Target: sensor histidine kinase from Halorubrum, a sequence that may be one domain of the protein: MASKPPVHGSSAHTEEFVIDLVAEGIENARGPNSAGIVVSVDANHTLRIEIEAANELNWELDARIANGSLEIGRAFNDGDGVPDDVIPNWVKRVGGVVVDRMEEGRV
Starting binder, a minibinder of 74 residues: MSEELRRNINYLKELIEGPDQDFEDITEDFLEDLESGEISPEEAIEKFRRRVKRMPERYKRLIARALRRIRRLL

Co-folded model of the target and the binder:
């Protein structure tokens, strides 16, 4: 039961990088100049995007890429689910940068 | 030094030099250790990890992720 070795039914592909928010023109009122990104893509092309920055609570997005655009299914701020209209613009902008980097090539 | 490595070093600096941090130029020393070749990258990372051990738990997690990225880029 609980001691069974982990068995993965699908492979998660994980990519990690830093986005320079200033270079991307992404304004954040709390002032960090960069954000750490962890993006995981499963075999069904579902994305989990974690967004980490100094002086910000973490953001996590469950999303999909559809027609070159990010479709956010669920969003979490420090683990608390938030409705779509509460997601800050800078978070949505970061999601767009992640999609652009994935569409241009792997990071 | 690659652009991505530079971004991660700058990200680390931003995390460590936050308002309530009583830390010296720890990130500059880390960069010097990585560039000098006097110690291995793993030794440089462990030395750095010891120097940031007192930081709040939320920052330690972000630092660990950044160090993992840096190790991959070296």
């Amino acid at each position: 039961m609980a001691s069974k070795p982990p068995v993965h039914g699908s492979s998660a592909h994980t990519e990690e990088f830093v986005i320079d928010l200033v270079a991307e023109g992404i304004e954040n009122a709390r002032g960090p100049n960069s954000a750490g990104i962890v993006v995981s893509v499963d075999a069904n092309h579902t994305l989990r995007i974690e967004i980490e920055a100094a002086n910000e609570l973490n953001w996590e997005l469950d999303a999909r890429i559809a027609n070159g655009s990010l479709e956010i299914g669920r969003a979490f701020n420090d683990g608390d689910g938030v409705p779509d209209d509460v997601i800050p613009n800078w978070v949505k902008r970061v999601g767009g940068v992640v999609v652009d980097r994935m569409e241009e090539g792997r990071v | 030094m690659s652009e991505e490595l530079r971004r991660n070093i700058n990200y680390l600096k931003e995390l460590i030099e936050g308002p309530d941090q009583d830390f010296e130029d720890i990130t500059e020393d880390f960069l010097e250790d990585l560039e000098s070749g006097e110690i291995s990258p793993e030794e440089a990372i462990e030395k750095f990890r010891r120097r940031v051990k007192r930081m709040p738990e939320r920052y330690k997690r972000l630092i660990a992720r950044a160090l993992r990225r840096i190790r991959r880029l070296l």

Structures and outcomes alike are in silico predictions, with the outcomes drawn from a model's scoring of the interface; nothing here has been measured.

## Mutant 1: R61->K

R61 sits on the binder's helix 4. In the parent, here the starting design, it makes only slight contact with the target's E52 and N58. The edit swaps one positively charged side chain for another.

If R61->K were the only difference from the parent, would binding remain the same?

Result: Yes, predicted binding would remain about the same, and the parent stays as it is. K61 has no steady contact with the target. Little was there to lose, and the positive charge is kept, which probably explains the small effect.

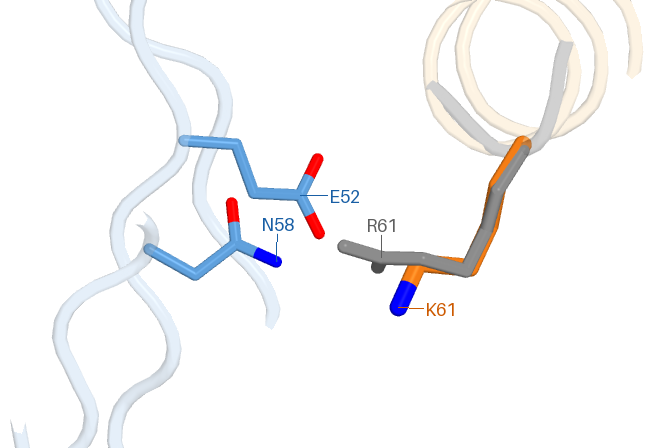
Close-up of R61->K, with the old side chain in gray, the new one in orange and the target's E52 and N58 in blue. Dashes in these pictures mark polar contacts in a single prediction; only those that persist from model to model count as bonds in the text.

## Mutant 2: Q21->E and D29->E

Both residues are on the binder's helix 2, and neither has a steady contact with the target in the parent. Q21->E adds a negative charge; D29->E keeps the charge and lengthens the side chain.

Predict the direction in which Q21->E and D29->E together shift affinity for the target.

Result: Upward; predicted affinity plainly rises, and this mutant becomes the parent. Neither new glutamate touches the target, so the contacts do not explain the gain. An effect on the binder's own fold is possible, but the pair was tried together and neither edit can be credited alone.

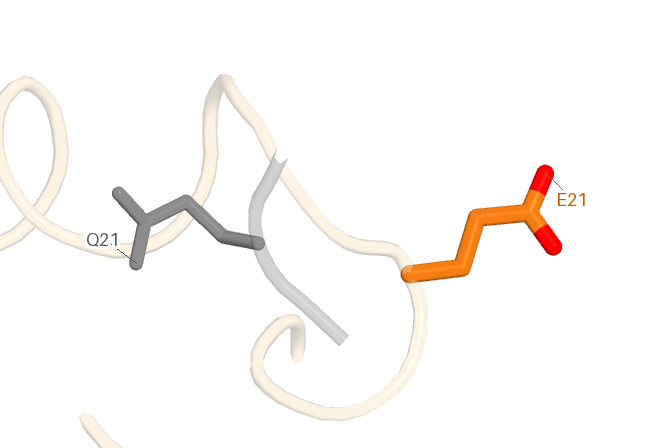
Close-up of Q21->E, with the old binder laid onto the new pose and no target residue close enough to be drawn.

## Mutant 3: P19->E and L62->R

P19 lies in a loop of the binder and touches nothing on the target. L62, on helix 4, packs against the target's E52. One edit puts a negative charge in the loop; the other replaces a greasy side chain with a long, positive one.

Do P19->E and L62->R leave the binding affinity of the binder intact?

Result: No, predicted affinity plainly increases, and the double mutant is the new parent. R62 still packs on E52 and adds hydrogen bonds to the backbone of A53 and E56 and to N58. E19 makes no steady contact. A long, polar side chain beside an acidic residue is a likely source of the gain, though P19->E came along and may contribute.

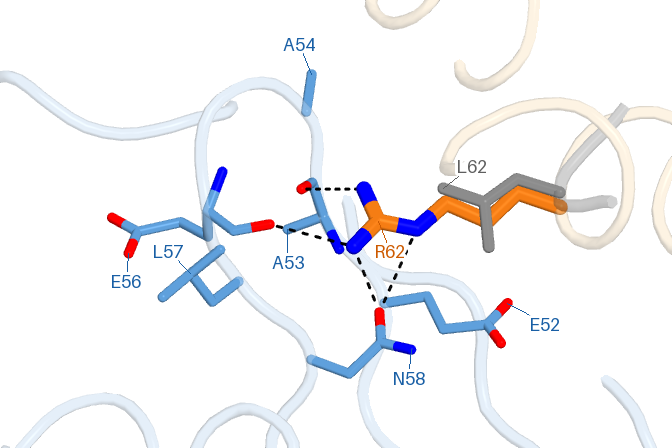
Close-up of L62->R, with the target's E52, A53, A54, E56, L57 and N58.

## Mutant 4: E46->R

E46 is on the binder's helix 3 and has no steady contact with the target in the parent. The edit reverses its charge from negative to positive.

Statement: E46->R would impair recognition of the target. True?

Result: Not true; predicted recognition stays about steady, and the parent is unchanged. R46 finds no steady partner on the target either. The position is probably too far from the interface for its charge to matter much.

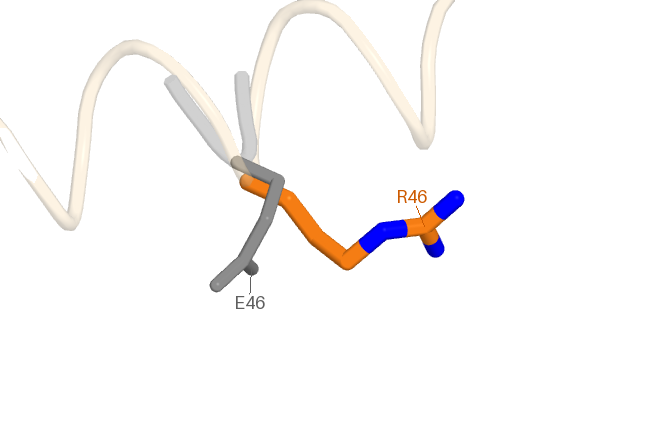
Close-up of E46->R, where no target residue is close enough to be drawn.

## Mutant 5: F23->Y

F23, on helix 2 of the binder, makes no steady contact with the target. Tyrosine keeps the aromatic ring and adds a hydroxyl group.

If we make F23->Y, do we lose affinity?

Result: No, predicted affinity is kept at about the same level, and the parent stays. Y23 does not reach the target. The change is small and away from the interface, which fits the flat outcome.

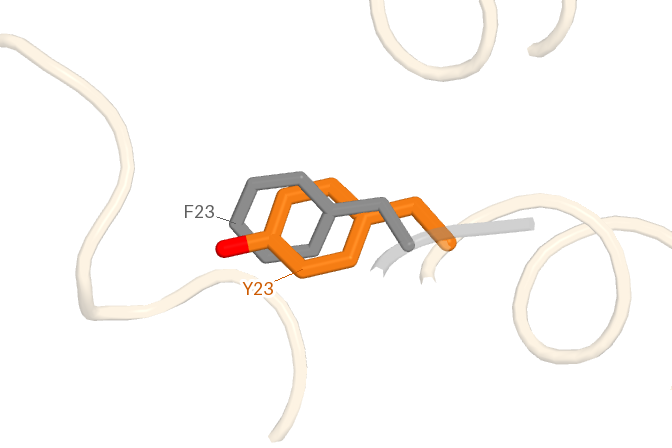
Close-up of F23->Y, where no target residue is close enough to be drawn.

## Mutant 6: E4->Y, R62->W, R68->H and R72->F

Four binder residues change at once. On helix 1, E4 forms a salt bridge with the target's R101. On helix 4, R62 packs on E52 and hydrogen-bonds to N58 and to the backbone of A53 and E56; R68 forms a salt bridge with E16; R72 only grazes E16.

Is the E4->Y, R62->W, R68->H, R72->F variant predicted to bind the target more strongly?

Result: No, it appears to bind far more weakly, and the parent is retained. The model gives no reliable placement for this variant, so its new contacts cannot be read. The likely reason is lost charge pairing with R101 and E16, but the four edits cannot be separated.

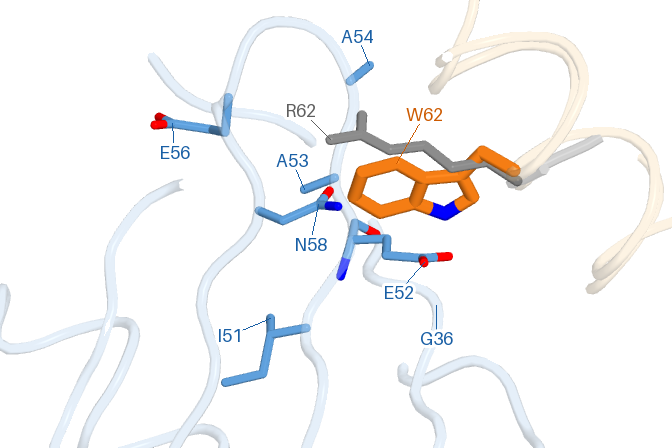
Close-up of R62->W, with the variant laid onto the earlier design's pose and the target's G36, I51, E52, A53, A54, E56 and N58.

## Mutant 7: E4->I, E14->R, R69->Q and R72->L

Again there are four edits to the same parent. E4 pairs with the target's R101. E14, also on helix 1, packs on P32 and N33 and hydrogen-bonds to the side chains and backbone of N33 and S34. On helix 4, R69 packs on E16 and F17 and forms a salt bridge with E16, while R72 has only a slight contact with E16.

If E4->I, E14->R, R69->Q and R72->L were the only differences from the parent, would binding remain the same?

Result: No, predicted binding would decrease by a large margin, and the parent stands. No dependable pose emerges, so the replacements' contacts are unknown. The set removes or reverses several charges that had partners on the target, a plausible cause, but no single edit can be blamed.

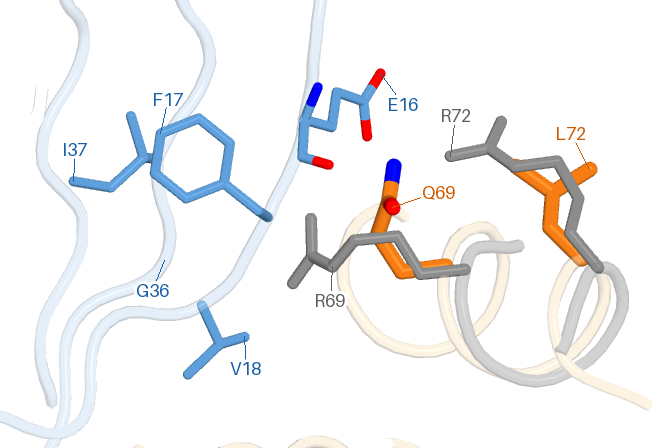
Close-up of R69->Q and R72->L, with the variant laid onto the earlier design's pose and the target's E16, F17, V18, G36 and I37.

## Mutant 8: L15->F

L15, on the binder's helix 1, packs on the target's A54. The edit replaces a branched aliphatic side chain with a larger, flat aromatic one.

Predict the direction in which L15->F shifts affinity for the target.

Result: Downward; predicted affinity drops sharply, and the parent is kept. F15 packs on both A53 and A54, so local contact is not lost. Elsewhere, Y11 gains a hydrogen bond to E52 and E14 packs on A54, but E14 loses its bond to the N33 side chain and R62 loses its bond to the E56 backbone. The larger ring may crowd its neighbors, though the contacts alone do not fully account for so large a drop.

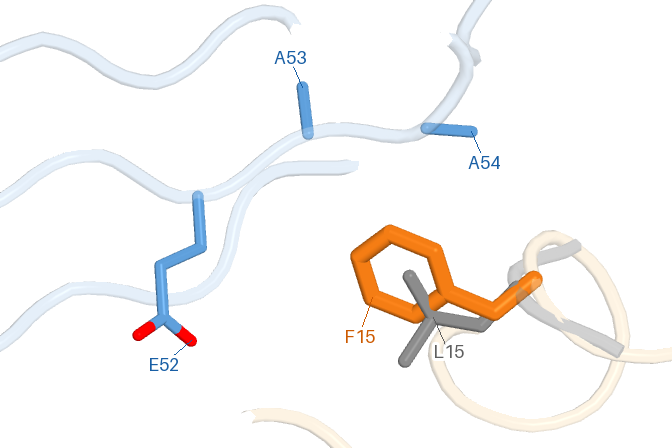
Close-up of L15->F, with the target's E52, A53 and A54.

## Mutant 9: Y11->L and R69->M

Y11, on the binder's helix 1, packs on the target's V18, S34, A35 and G36 and hydrogen-bonds to the backbone of E52. R69, on helix 4, packs on E16 and F17 and forms a salt bridge with E16. Both replacements are hydrophobic and uncharged.

Do Y11->L and R69->M leave the binding affinity of the binder intact?

Result: No, predicted affinity drops a great deal, and the parent does not change. The pose is too uncertain to read new contacts. Leucine cannot replace tyrosine's hydrogen bond, nor methionine arginine's charge; either loss could matter, and the pair does not say which.

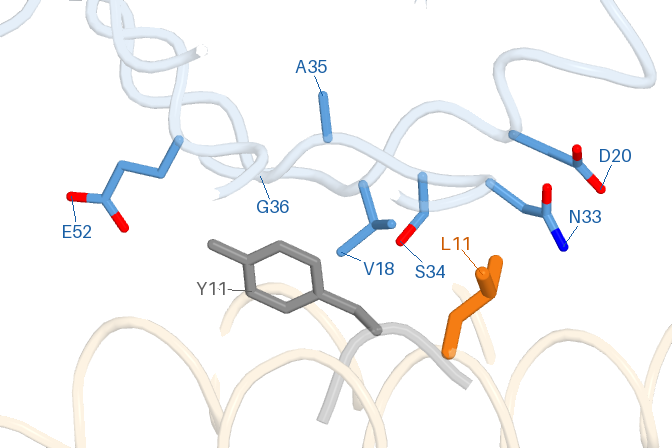
Close-up of Y11->L, with the target's V18, D20, N33, S34, A35, G36 and E52.

## Mutant 10: R62->N

In the parent, the binder's R62 packs on the target's E52 and hydrogen-bonds to N58 and to the backbone of A53 and E56. Asparagine is polar too, but shorter and uncharged.

Statement: R62->N would impair recognition of the target. True?

Result: True, predicted recognition would be plainly impaired, and the parent keeps R62. N62 still packs on E52, but the hydrogen bonds to A53, E56 and N58 are gone. The shorter side chain probably cannot reach them. As a single edit, this ties the loss to position 62.

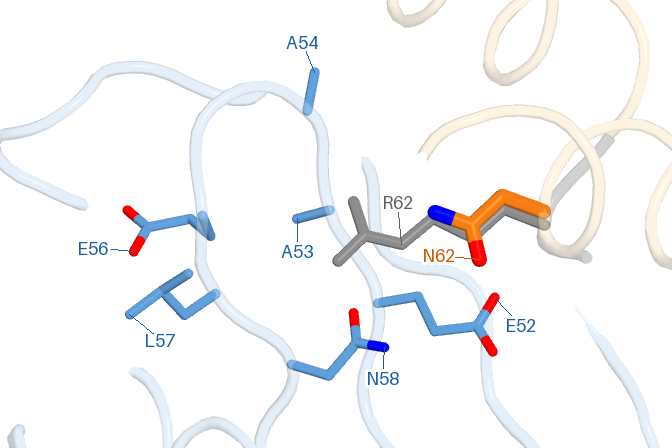
Close-up of R62->N, with the target's E52, A53, A54, E56, L57 and N58.

## Mutant 11: Y11->E and R69->M

The same two binder positions change as in mutant 9, in the same parent. Y11 packs on the target's V18, S34, A35 and G36 and bonds to the E52 backbone; R69 packs on E16 and F17 and pairs with E16. This time position 11 receives a negative charge.

If we make Y11->E and R69->M, do we lose affinity?

Result: Yes, predicted affinity falls heavily, and the parent remains. Once more there is no trustworthy pose from which to read contacts. Glutamate lacks the aromatic ring that packed on the target, a likely handicap, but R69->M is present here as well, so the damage cannot be assigned to Y11 alone.

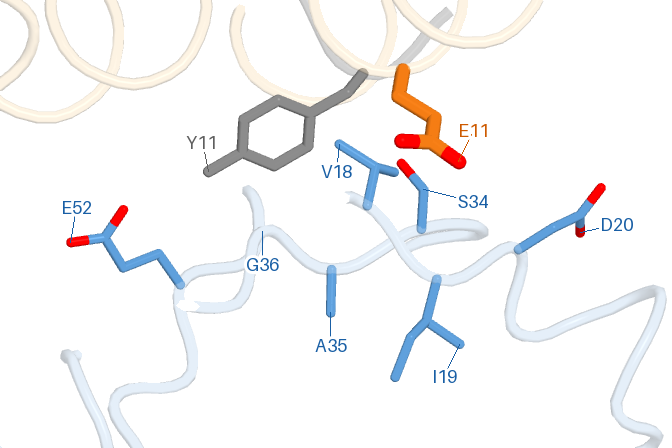
Close-up of Y11->E, with the variant laid onto the earlier design's pose and the target's V18, I19, D20, S34, A35, G36 and E52.

## Mutant 12: E17->V, D33->R, E57->N and A64->R

These four binder residues lie on helix 1 (E17), helix 2 (D33) and helix 4 (E57 and A64). None has a steady contact with the target in the parent. Together the edits make the binder more positive.

Is the E17->V, D33->R, E57->N, A64->R variant predicted to bind the target more strongly?

Result: Yes, it appears to bind plainly more strongly, and it becomes the parent. None of the four new side chains touches the target steadily, but nearby R58 gains a hydrogen bond to N55. The added positive charge may help near the target's acidic residues, though this is tentative and no one edit can be singled out.

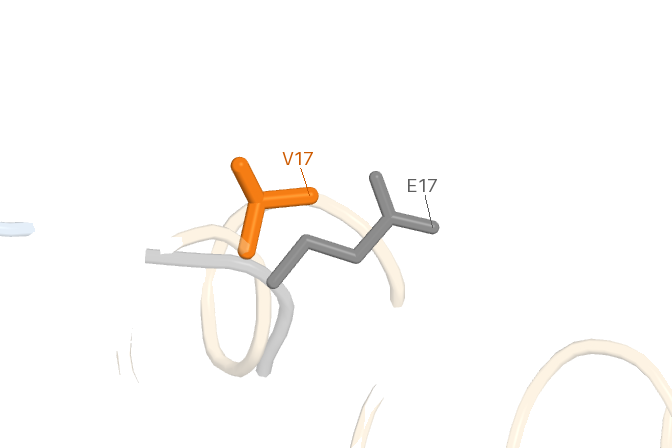
Close-up of E17->V, where no target residue is close enough to be drawn.

## Mutant 13: E4->Y and R62->N

In the new parent, the binder's E4 packs on the target's F17 and hydrogen-bonds to the backbone of V18. R62 packs on E52 and bonds to the backbone of A53 and E56. The edits put an aromatic ring at position 4 and a short polar side chain at 62.

If E4->Y and R62->N were the only differences from the parent, would binding remain the same?

Result: No, predicted binding would decrease greatly, and the parent holds. The model finds no secure pose. R62->N alone cost less in an earlier parent, so E4->Y probably adds harm, perhaps by losing the negative charge, but the backgrounds differ.

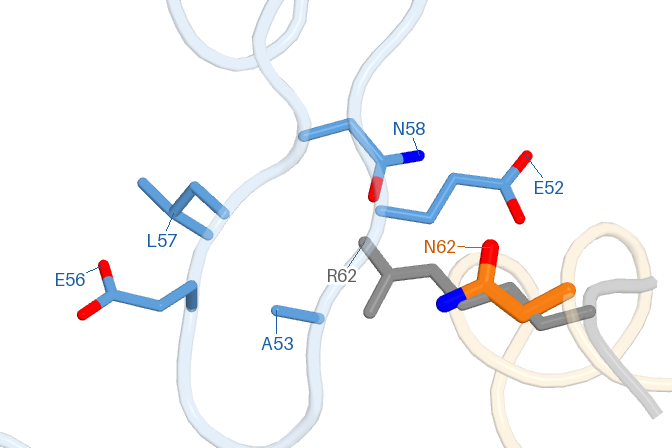
Close-up of R62->N, with the target's E52, A53, E56, L57 and N58.

## Mutant 14: E4->Q and R65->K

The binder's E4 packs on the target's F17 and bonds to the V18 backbone. R65, on helix 4, packs on V38 and E52 and forms salt bridges with E50 and E52. Glutamine removes E4's charge but stays polar; lysine keeps R65's.

Predict the direction in which E4->Q and R65->K together shift affinity for the target.

Result: Neither direction; predicted affinity is likely about unchanged, and the parent stays. Q4 keeps both of E4's contacts. K65 keeps the salt bridge with E52 but not the one with E50, while R7 gains contacts with V18 and D20. Similar chemistry probably softens both swaps, though one effect could mask the other.

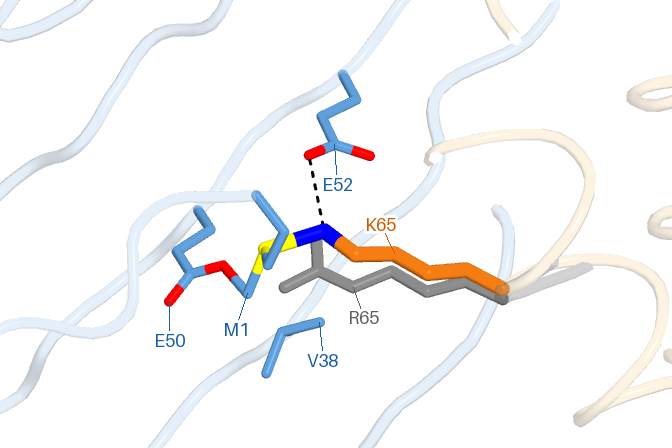
Close-up of R65->K, with the target's M1, V38, E50 and E52.

## Mutant 15: A44->V

A44 is on the binder's helix 3, with no steady contact with the target. Valine is also hydrophobic, but bulkier.

Does A44->V leave the binding affinity of the binder intact?

Result: No, predicted affinity plainly increases, and this mutant becomes the parent. V44 does not touch the target. Elsewhere, R7 hydrogen-bonds to the V18 backbone, N8 packs on V18, and R58 trades its bond to N55 for packing on L57. Valine may fill space within the binder better, but the contacts do not show how that would help.

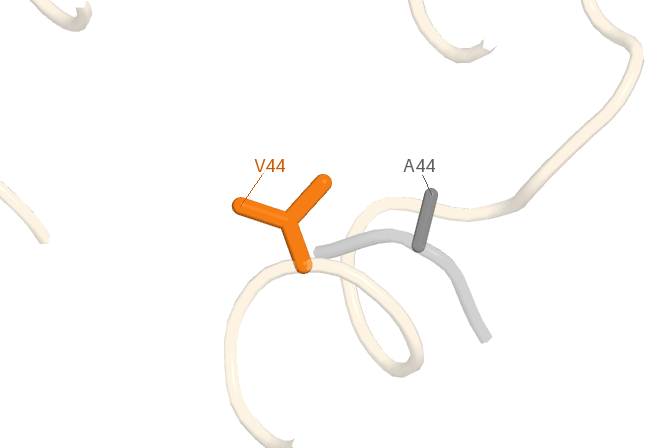
Close-up of A44->V, with the old binder laid onto the new pose and no target residue close enough to be drawn.

## Mutant 16: E14->Y

The binder's E14 packs on the target's P32, N33 and A54 and hydrogen-bonds to the S34 side chain and to the backbone of N33 and S34. The edit exchanges a compact, negative side chain for a large aromatic one.

Statement: E14->Y would impair recognition of the target. True?

Result: True, predicted recognition would be severely impaired, and the parent keeps E14. No reliable pose remains to show what Y14 touches. Tyrosine is bulkier and lacks the carboxylate, so it is probably a poor substitute in this hydrogen-bonded spot.

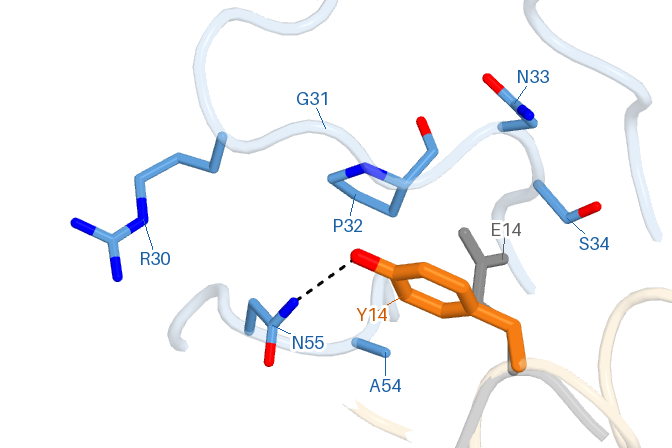
Close-up of E14->Y, with the target's R30, G31, P32, N33, S34, A54 and N55.

## Mutant 17: R7->Y and R58->T

The binder's R7 packs on the target's V18 and bonds to its backbone, but also sits near R101, which carries the same charge. R58, on helix 4, packs on L57. Both edits remove a positive charge.

If we make R7->Y and R58->T, do we lose affinity?

Result: Yes, predicted affinity falls steeply, and the parent is not replaced. The pose is not dependable, so new contacts stay unknown. Relieving the like charges near R101 evidently does not rescue this pair; the loss of R7's hydrogen bond may matter, but R58->T could share the blame.

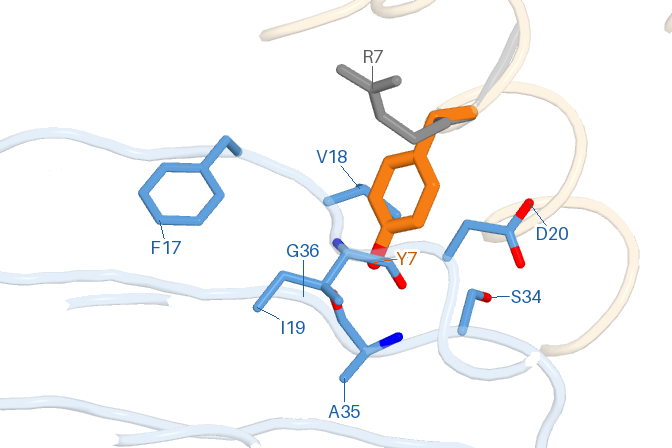
Close-up of R7->Y, with the variant laid onto the earlier design's pose and the target's F17, V18, I19, D20, S34, A35 and G36.

## The best design overall

Which design leads at the end? It is the A44->V mutant, which also carries the edits from mutants 2, 3 and 12, and it is predicted to bind far better than the starting design: MSEELRRNINYLKELIVGEDEDFEDITEEFLERLESGEISPEEVIEKFRRRVKRMPNRYKRRIRRALRRIRRLL

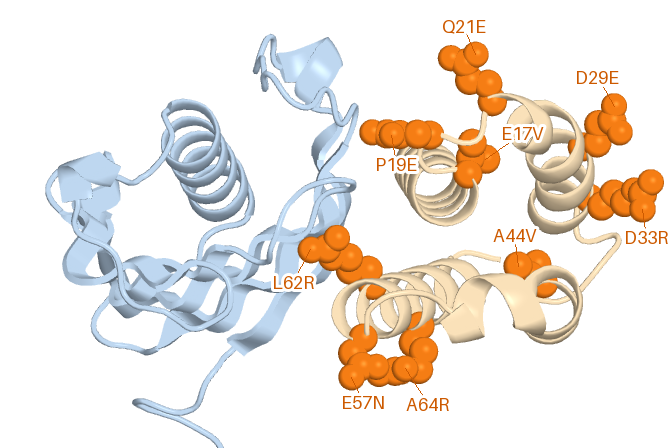
The whole final complex, with the target in pale blue, the binder in pale orange and the side chains that differ from the start shown as orange spheres.

## What does this target want from a binder?

Which positions carry the interface? In the final model, helices 1 and 4 do. On helix 1, the predictions favor a compact acid at 14 and leucine at 15, since E14->Y and L15->F each fail alone. They also favor keeping Y11, R7 and a polar residue at 4, though less certainly: the losses there came in combinations, and E4->Q was tolerated alongside R65->K.

What does helix 4 need? Mostly long, positive side chains facing the target's acidic E16, E50 and E52. R62 has the clearest support, because asparagine alone weakens the prediction. Lysine is tolerated at 61 and, alongside E4->Q, at 65. R68 and R69 pair with E16, but their replacements were tested only in groups.

What should be avoided? Extra bulk at 14 or 15, a short side chain at 62, and, more tentatively, uncharged replacements at 68 and 69. Away from the interface, edits at 17, 19, 21, 29, 33, 44, 57 and 64 came with predicted gains, but only A44->V was tested alone, and the contacts do not explain it.